# Substitutions in an antibody Fv modelled against a Burkholderiaceae immunity protein

The target was immunity protein 8 of a polymorphic toxin system from Burkholderiaceae, possibly a single domain of it: MMKAVLKSVDTGSSVAFEAYWPEDQECFGVWLTVLIGPDDSEGGHYYQILVCTPEWIKKEYLHMGAAWGRHMLIVSSFDSDRIKSEINQYLEGCTGKDFGEIAQKVARIGAWEFEDYQS

The starting antibody Fv: VH: QVQLQQSGAELMKPGASVKISCKSTGYTSTNSYMEWIKQRPGHGLEWIGEIDLYIGLKNYNEKFKGKATFTADTSSNTAYMQLSSLTFEDSAVYYCARSLPFNPAQKGAYWGQGTSVTVSS VL: DIVMTQSPSSLSASLGGRVTITCKASQDIEDKLGWYQHRPGKGPRLLIHYASILQPGIPSRFSGGGSGRDYSFNISNLEPEDIATYYCLQTYNPYTFGGGTKLEIK

Predicted starting complex, target first:
């Protein structure tokens, strides 16, 4: 059985994740691009996770009255170590025979780069 | 195949404002940043800043704060850059560029054709 | 801001020849560097990302290398379509272009 591990975190922007700090730690939304793959090999697939706070969701995300809450990690405030810890905690349960099975489990929390691909 | 289509050339007078558009067509994700780049005649490329078309996050090169303003219309996959208080130094070709969705290492995989802005009195 | 020093500013080379362009960053950029081709009358094109990885569809006669602060870009077997200005771009934090290298083929 392969195990999923977090290999890298990026914002997808000109701001490195290590330098990212929202102006308001209790009102923010930011896309993270994460590389997740098997613990016994290099590489993996990319997933996008929208990390946000309830205040940001109310103020900025729900301006049209309703929105789907897919691929969100909702946090009370910005804490980069806590964000990584939450992702890693979910990944502890992401095992499978091959990377496709792992990806199906990880895709429950993040938008998988091949999510809309037709084989 | 992603294509970026920019608005046409602009002839402007000093002190005016101009708004350049960049529309994405083809398979795209609204989760990636649109980059804006300036090229003056006889000069190289200079990064102006970026806007996230999905949630509207913006990052500006410090040099262009107050000069450039980014907006977006997510429903039409169109990004806009407004340049204010135009001077002769703003005469340039302006490009939009977009990375592949989900791969942060591939910055500027797609580029627009460029929009020429000429400021003259 | 991270300063990218690109050398040379211009080059002249023969068809079938080989050229090397370098970029030096003012700090370690951890291979977060792209190489772009800007041909006359066209928009720029990404050739290489992450210092050394070719974009799909780019011929293997283009290559990149280096690490830390020192990066290089090579074109072998020069063809007429390679007449262009070439740029490096660091994507570490924030984004900064090199000054460009204008390539002519004699």
């Amino acid at each position: 059985m392969m195990k999923a591990v977090l290999k890298s975190v990026d914002t997808g922007s000109s701001v490195a994740f290590e330098a990212y700090w929202p102006e308001d730690q209790e009102c923010f939304g930011v896309w993270l691009t994460v590389l997740i793959g098997p613990d016994d090999s290099e590489g993996g697939h990319y997933y996008q996770i929208l990390v946000c706070t309830p205040e940001w969701i109310k103020k900025e995300y729900l301006h049209m009255g309703a929105a789907w809450g897919r691929h969100m990690l909702i946090v009370s405030s910005f804490d980069s170590d806590r964000i990584k810890s939450e992702i890693n905690q979910y990944l502890e349960g992401c095992t499978g025979k091959d990377f496709g099975e792992i990806a199906q489990k990880v895709a429950r929390i993040g938008a998988w780069e091949f999510e809309d691909y037709q084989s | 195949q992603v294509q970026l289509q920019q608005s046409g050339a602009e002839l402007m007078k000093p002190g005016a404002s101009v708004k350049i558009s960049c529309k994405s067509t083809g398979y795209t994700s609204t989760n990636s940043y649109m980059e804006w780049i300036k090229q003056r005649p006889g000069h190289g490329l200079e990064w102006i800043g970026e806007i996230d078309l999905y949630i509207g996050l913006k990052n500006y090169n410090e040099k262009f704060k107050g000069k450039a303003t980014f907006t977006a219309d997510t429903s039409s996959n169109t990004a806009y850059m407004q340049l204010s208080s135009l001077t002769f130094e703003d005469s340039a070709v302006y490009y939009c560029a977009r990375s592949l969705p989900f791969n942060p290492a591939q910055k500027g995989a797609y580029w627009g054709q460029g929009t020429s802005v000429t400021v003259s009195s | 801001d991270i300063v990218m020093t690109q050398s040379p500013s211009s080059l002249s080379a023969s068809l079938g020849g080989r050229v090397t362009i370098t970029c030096k960053a003012s700090q370690d950029i951890e291979d977060k560097l792209g190489w772009y081709q800007h041909r006359p009358g066209k928009g720029p094109r990404l050739l290489i990302h992450y210092a050394s990885i070719l974009q799909p569809g780019i011929p293997s006669r283009f290559s990149g290398g280096g690490s830390g602060r020192d990066y290089s870009f090579n074109i072998s077997n020069l063809e007429p379509e390679d007449i262009a200005t070439y740029y490096c771009l660091q994507t570490y934090n924030p984004y900064t272009f090199g000054g460009g290298t204008k390539l002519e083929i004699k």

The site included a target loop carrying G12, S13 and S14, which met heavy Y33, W47, E50 and K107 and light Y95. Heavy CDR-H1, CDR-H2 and CDR-H3 also covered strand residues D10, W31, T33, Y46 and Q48, along with helical W56 and loop residues A111 and E113.

Every structure and outcome here was computed, and none was measured. Binder residues are labelled heavy or light, and unlabelled residues belong to the target. Numbering runs sequentially along each chain rather than following an antibody scheme.

## 1. Heavy position 54, tryptophan

The substitution was Y to W at position 54, in heavy CDR-H2, where the tyrosine lay against W31. The design ranked about level with the start and was not kept. The tryptophan made no persistent target contact, while heavy I55 gained one with L50, possibly offsetting the loss.

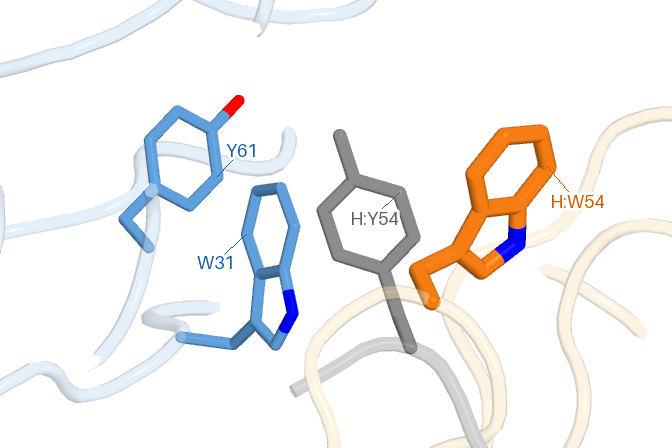
Heavy Y to W at position 54 with target W31 and Y61; in close-ups the old side chain is gray, the new one orange and target residues blue. The close-ups each come from a single predicted structure, whose polar contacts are dashed; the text follows the consensus of the predictions, so the two can differ.

## 2. Light position 95, glutamate

In light CDR-L3, Y to E at position 95 replaced a tyrosine that rested on S13 and S14 and hydrogen-bonded to their backbone. This was predicted to weaken binding greatly. No reliable binding arrangement emerged. A shorter, charged side chain probably could not reproduce the ring's fit against the loop.

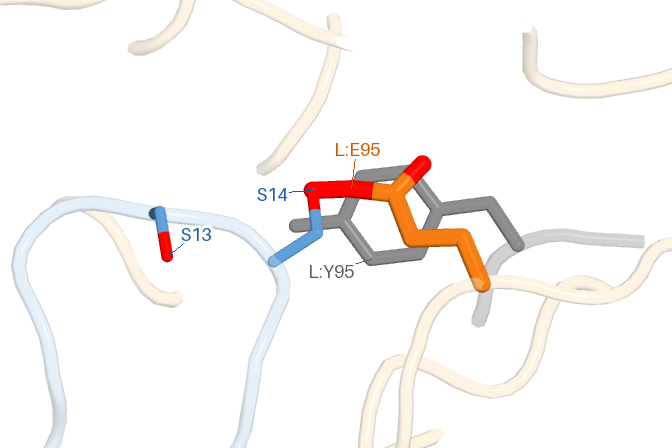
Light Y to E at position 95 with target S13 and S14.

## 3. Light position 95, threonine

The same tyrosine, in contact with S13 and S14, was changed by Y to T at position 95. The result was a far poorer predicted binder, and its placement on the target was uncertain. Threonine retains a hydroxyl but probably holds it too near the main chain to reach the loop.

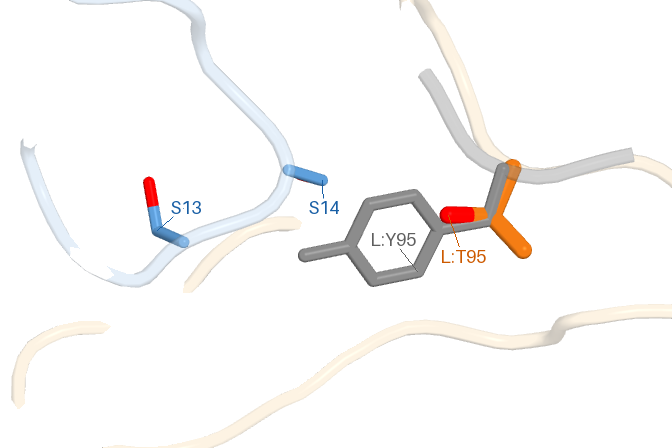
Light Y to T at position 95, laid onto the earlier design's pose, with target S13 and S14.

## 4. Light position 95, methionine

Y to M at position 95 put a flexible, nonpolar side chain in place of the light tyrosine on S13 and S14. The design ranked lower, though by less than the glutamate and threonine variants. Its docking was also unreliable. Methionine may replace some of the tyrosine's bulk, but it has neither ring nor hydroxyl.

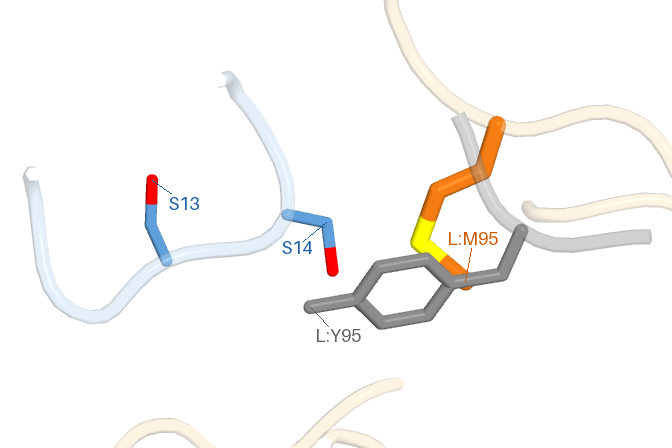
Light Y to M at position 95 with target S13 and S14.

## 5. Heavy position 54, arginine

Y to R at position 54 again replaced the heavy tyrosine beside W31. The substitution was expected to enhance affinity greatly, and this became the best design so far. Arginine kept the contact with W31 and added a hydrogen bond to Q48, while heavy F102 lost contact with A111. The likely advantage was a long side chain able to lie along an aromatic ring while donating a hydrogen bond.

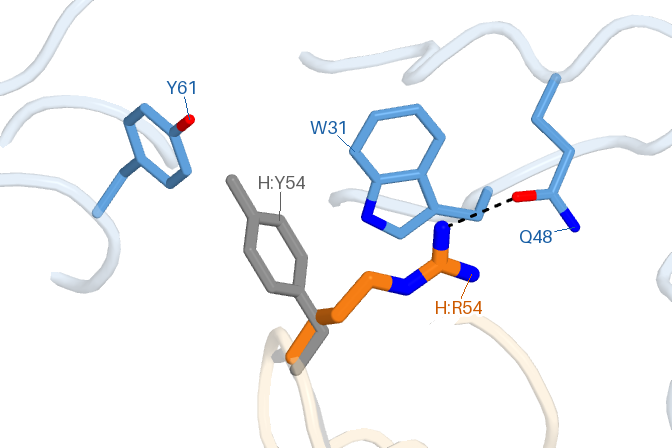
Heavy Y to R at position 54 with target W31, Q48 and Y61.

## 6. Heavy position 54, isoleucine

R to I at position 54 removed the heavy arginine that engaged W31 and Q48. The design ranked below the best design so far, so arginine stayed. Isoleucine only grazed W31, although heavy N31 now packed against that residue and heavy D52 hydrogen-bonded to it. These gains apparently did not make up for arginine's reach and its bond to Q48.

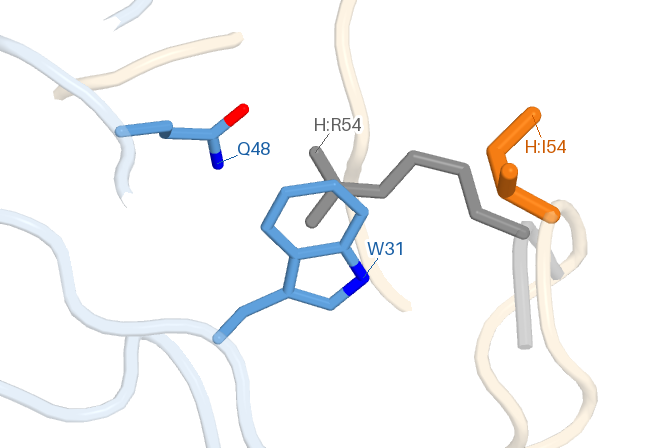
Heavy R to I at position 54 with target W31 and Q48.

## 7. Light position 92, phenylalanine

Y to F at position 92 removed the hydroxyl from a light CDR-L3 residue that brushed S14 and A16. Predicted binding was essentially unchanged, and the tyrosine was retained. Phenylalanine made the same marginal contacts, suggesting that the hydroxyl contributed little.

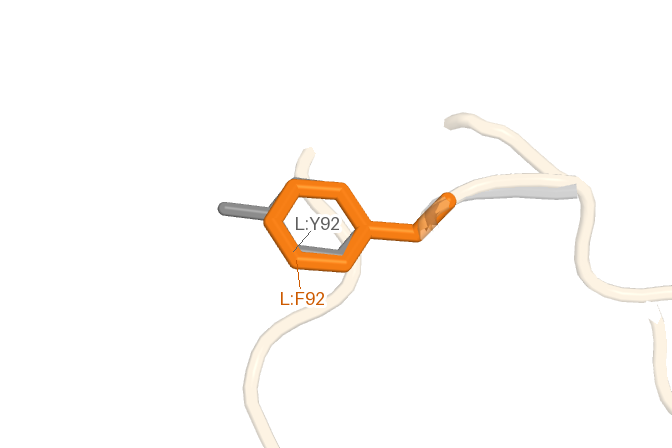
Light Y to F at position 92, with no target residue close enough to be drawn.

## 8. Heavy position 33, serine

Heavy Y33, in CDR-H1, lay against G12 and S13. The substitution Y to S at position 33 was expected to reduce affinity sharply. The complex could not be modelled with confidence. Glycine and serine leave the loop's backbone exposed, and a small side chain probably could not cover it as the flat ring had.

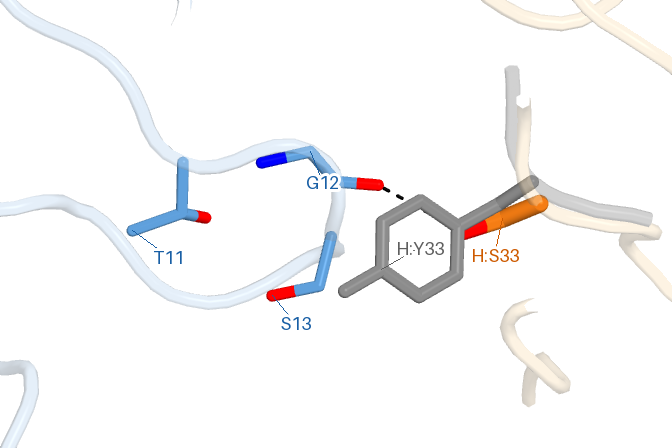
Heavy Y to S at position 33 with target T11, G12 and S13.

## 9. Heavy position 107, tyrosine

In heavy CDR-H3, K to Y at position 107 replaced a lysine hydrogen-bonded to the backbone of G12. This gave a poorer predicted binder, which was set aside. The tyrosine packed against S13 and bonded to its backbone, and heavy N31 gained contact with W31, but heavy P104 lost D10 and Y46. The ring may have displaced the neighbouring part of CDR-H3 from the strands.

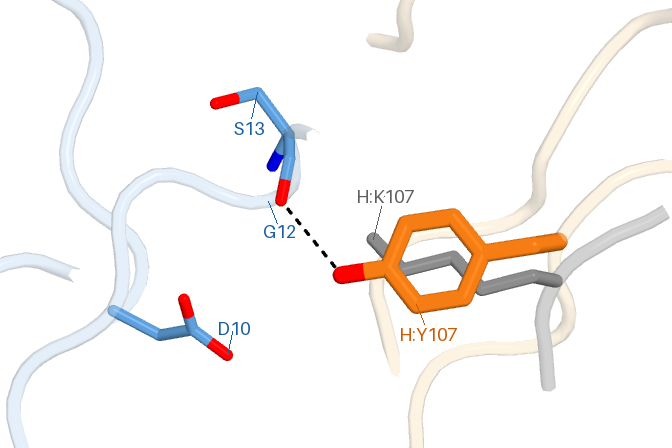
Heavy K to Y at position 107 with target D10, G12 and S13.

## 10. Heavy position 52, tyrosine

D to Y at position 52 enlarged a heavy CDR-H2 residue that had only slight contact with W31. The design ranked far lower. The binder shifted, and the tyrosine found no lasting partner. Heavy R54 lost W31 and Q48, and heavy I55 lost W31. Heavy A105 reached Y46 and light K32 bonded to the backbone of V9, but light E30 approached the like-charged E18. The small aspartate probably allowed CDR-H2 to seat in a way that tyrosine prevented.

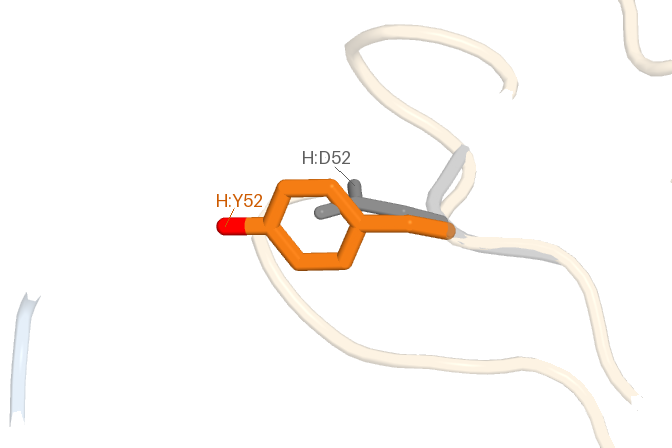
Heavy D to Y at position 52, with the old binder laid onto the new pose and no target residue close enough to be drawn.

## 11. Light position 94, leucine

Light P94, in CDR-L3, made only glancing contact with S14. P to L at position 94 was predicted to strengthen binding and was carried forward with heavy R54. The backbone of light L94 hydrogen-bonded to that of S14, while light Y95 lost its own bond to the S14 backbone. Proline lacks an amide hydrogen and restricts the main chain, so the benefit may have come from the freed backbone more than from leucine's side chain.

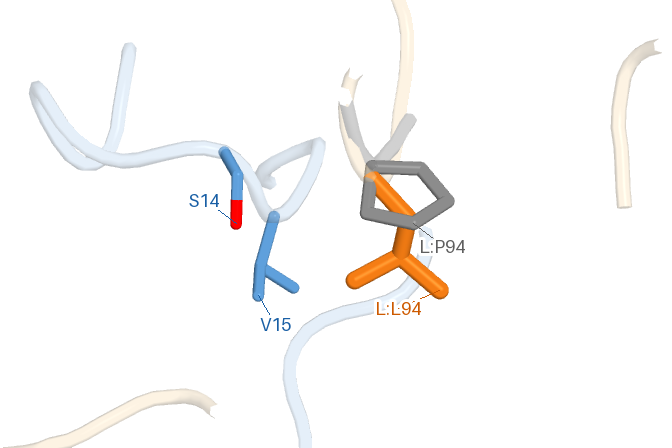
Light P to L at position 94 with target S14 and V15.

## 12. Heavy position 109, proline

A to P at position 109 altered a heavy CDR-H3 residue with no regular target contact. A large loss of affinity was predicted, and alanine stayed. The proline also made no steady contact, and light Y95 gained packing against S13. The contacts did not explain the result, though proline may have strained CDR-H3.

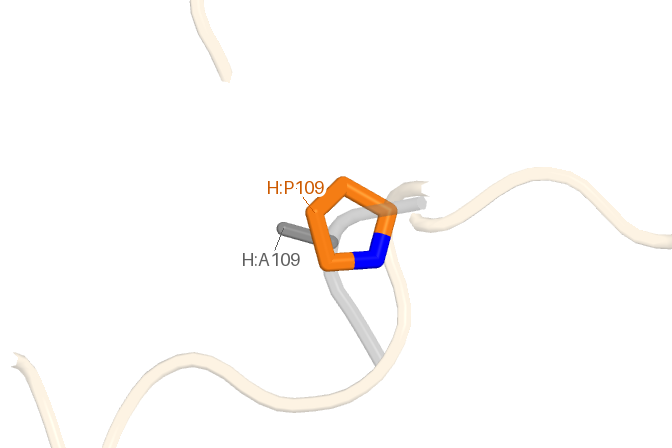
Heavy A to P at position 109, with no target residue close enough to be drawn.

## 13. Light position 53, threonine

Light I53, in CDR-L2, had no sustained contact with the target. With I to T at position 53, the ranking hardly moved, and the substitution was not adopted. Threonine likewise stayed clear of the target, consistent with a position outside the interface.

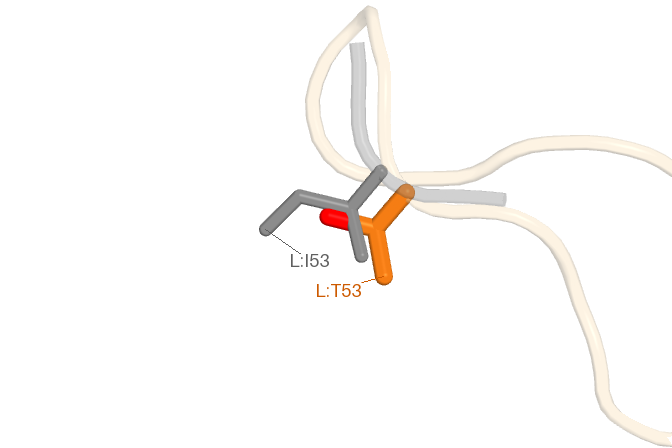
Light I to T at position 53, with no target residue close enough to be drawn.

## 14. Heavy position 50, aspartate

E to D at position 50 shortened a heavy CDR-H2 residue that packed against S13 and S14 and hydrogen-bonded to the backbone and side chain of S14. This was predicted to weaken binding, so glutamate remained. Aspartate kept the hydrogen bonds but lost the packing, suggesting that length mattered as well as the carboxylate.

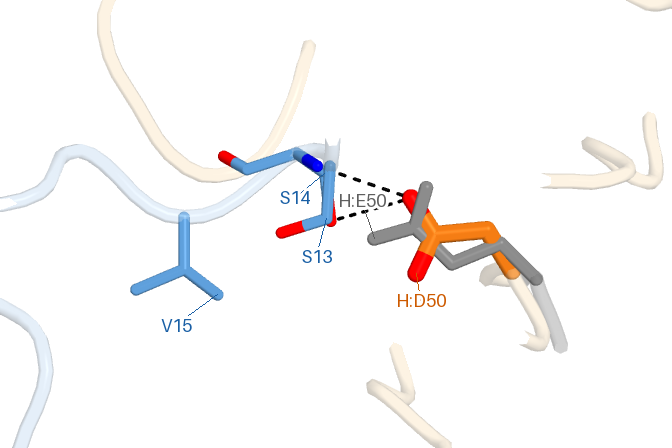
Heavy E to D at position 50 with target S13, S14 and V15.

## 15. Light position 93, valine

In light CDR-L3, N to V at position 93 replaced an asparagine that lay against A16 and hydrogen-bonded to its backbone. The design was a poorer predicted binder and was not kept. Valine only skimmed S14, V15 and A19. Heavy K107 gained a salt bridge with D10 and a bond to the S13 backbone, but light E30 neared the like-charged E18. Heavy L57, N59 and P104 lost contact with V30, V15 and Y46, respectively. Losing the polar anchor at A16 probably let the interface slip.

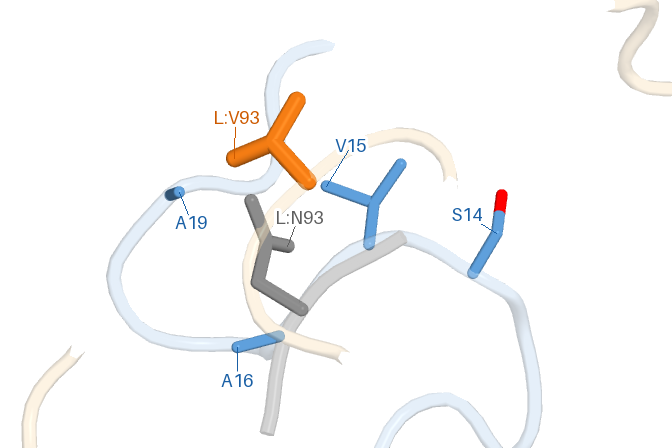
Light N to V at position 93 with target S14, V15, A16 and A19.

## What the target wants from a binder

The best design overall came from design 11 and combined heavy Y to R at position 54 with light P to L at position 94. It ranked far higher than the start, and its interface was modelled with confidence.

Final sequence: VH: QVQLQQSGAELMKPGASVKISCKSTGYTSTNSYMEWIKQRPGHGLEWIGEIDLRIGLKNYNEKFKGKATFTADTSSNTAYMQLSSLTFEDSAVYYCARSLPFNPAQKGAYWGQGTSVTVSS VL: DIVMTQSPSSLSASLGGRVTITCKASQDIEDKLGWYQHRPGKGPRLLIHYASILQPGIPSRFSGGGSGRDYSFNISNLEPEDIATYYCLQTYNLYTFGGGTKLEIK

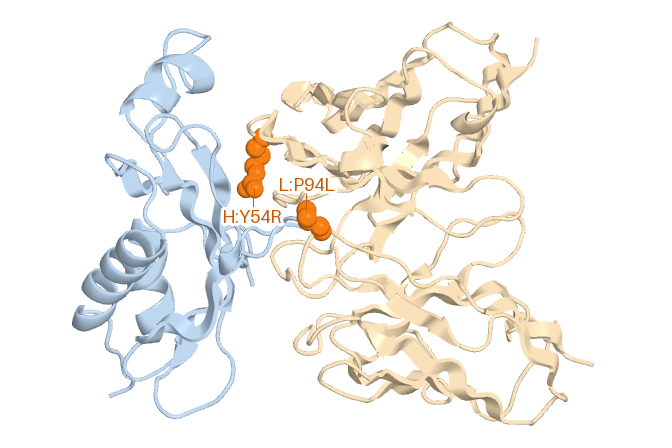
The whole final complex, with the target pale blue, the binder pale orange and side chains that differ from the start as orange spheres.

The predictions favored a close fit to the target loop from G12 to A16, with hydrogen bonds to its backbone. Tyrosines at heavy 33 and light 95 supplied broad packing, glutamate at heavy 50 reached S13 and S14, and lysine at heavy 107 bonded to G12. Light 93 favored asparagine for its bond to A16, and light 94 favored leucine over proline, probably for its backbone pairing with S14.

On the strands, the predictions favored a long hydrogen-bond donor, arginine, at heavy 54 to engage both W31 and Q48. Heavy I55 on W31 and W56, and heavy F102, N103 and P104 around Y46, also formed part of the interface, though they were not varied.

The predictions disfavored smaller side chains at heavy 33, heavy 50 and light 95, tyrosine at heavy 52 or 107, isoleucine at heavy 54, valine at light 93 and proline at heavy 109. The substitutions tried at light 53 and 92 made little predicted difference.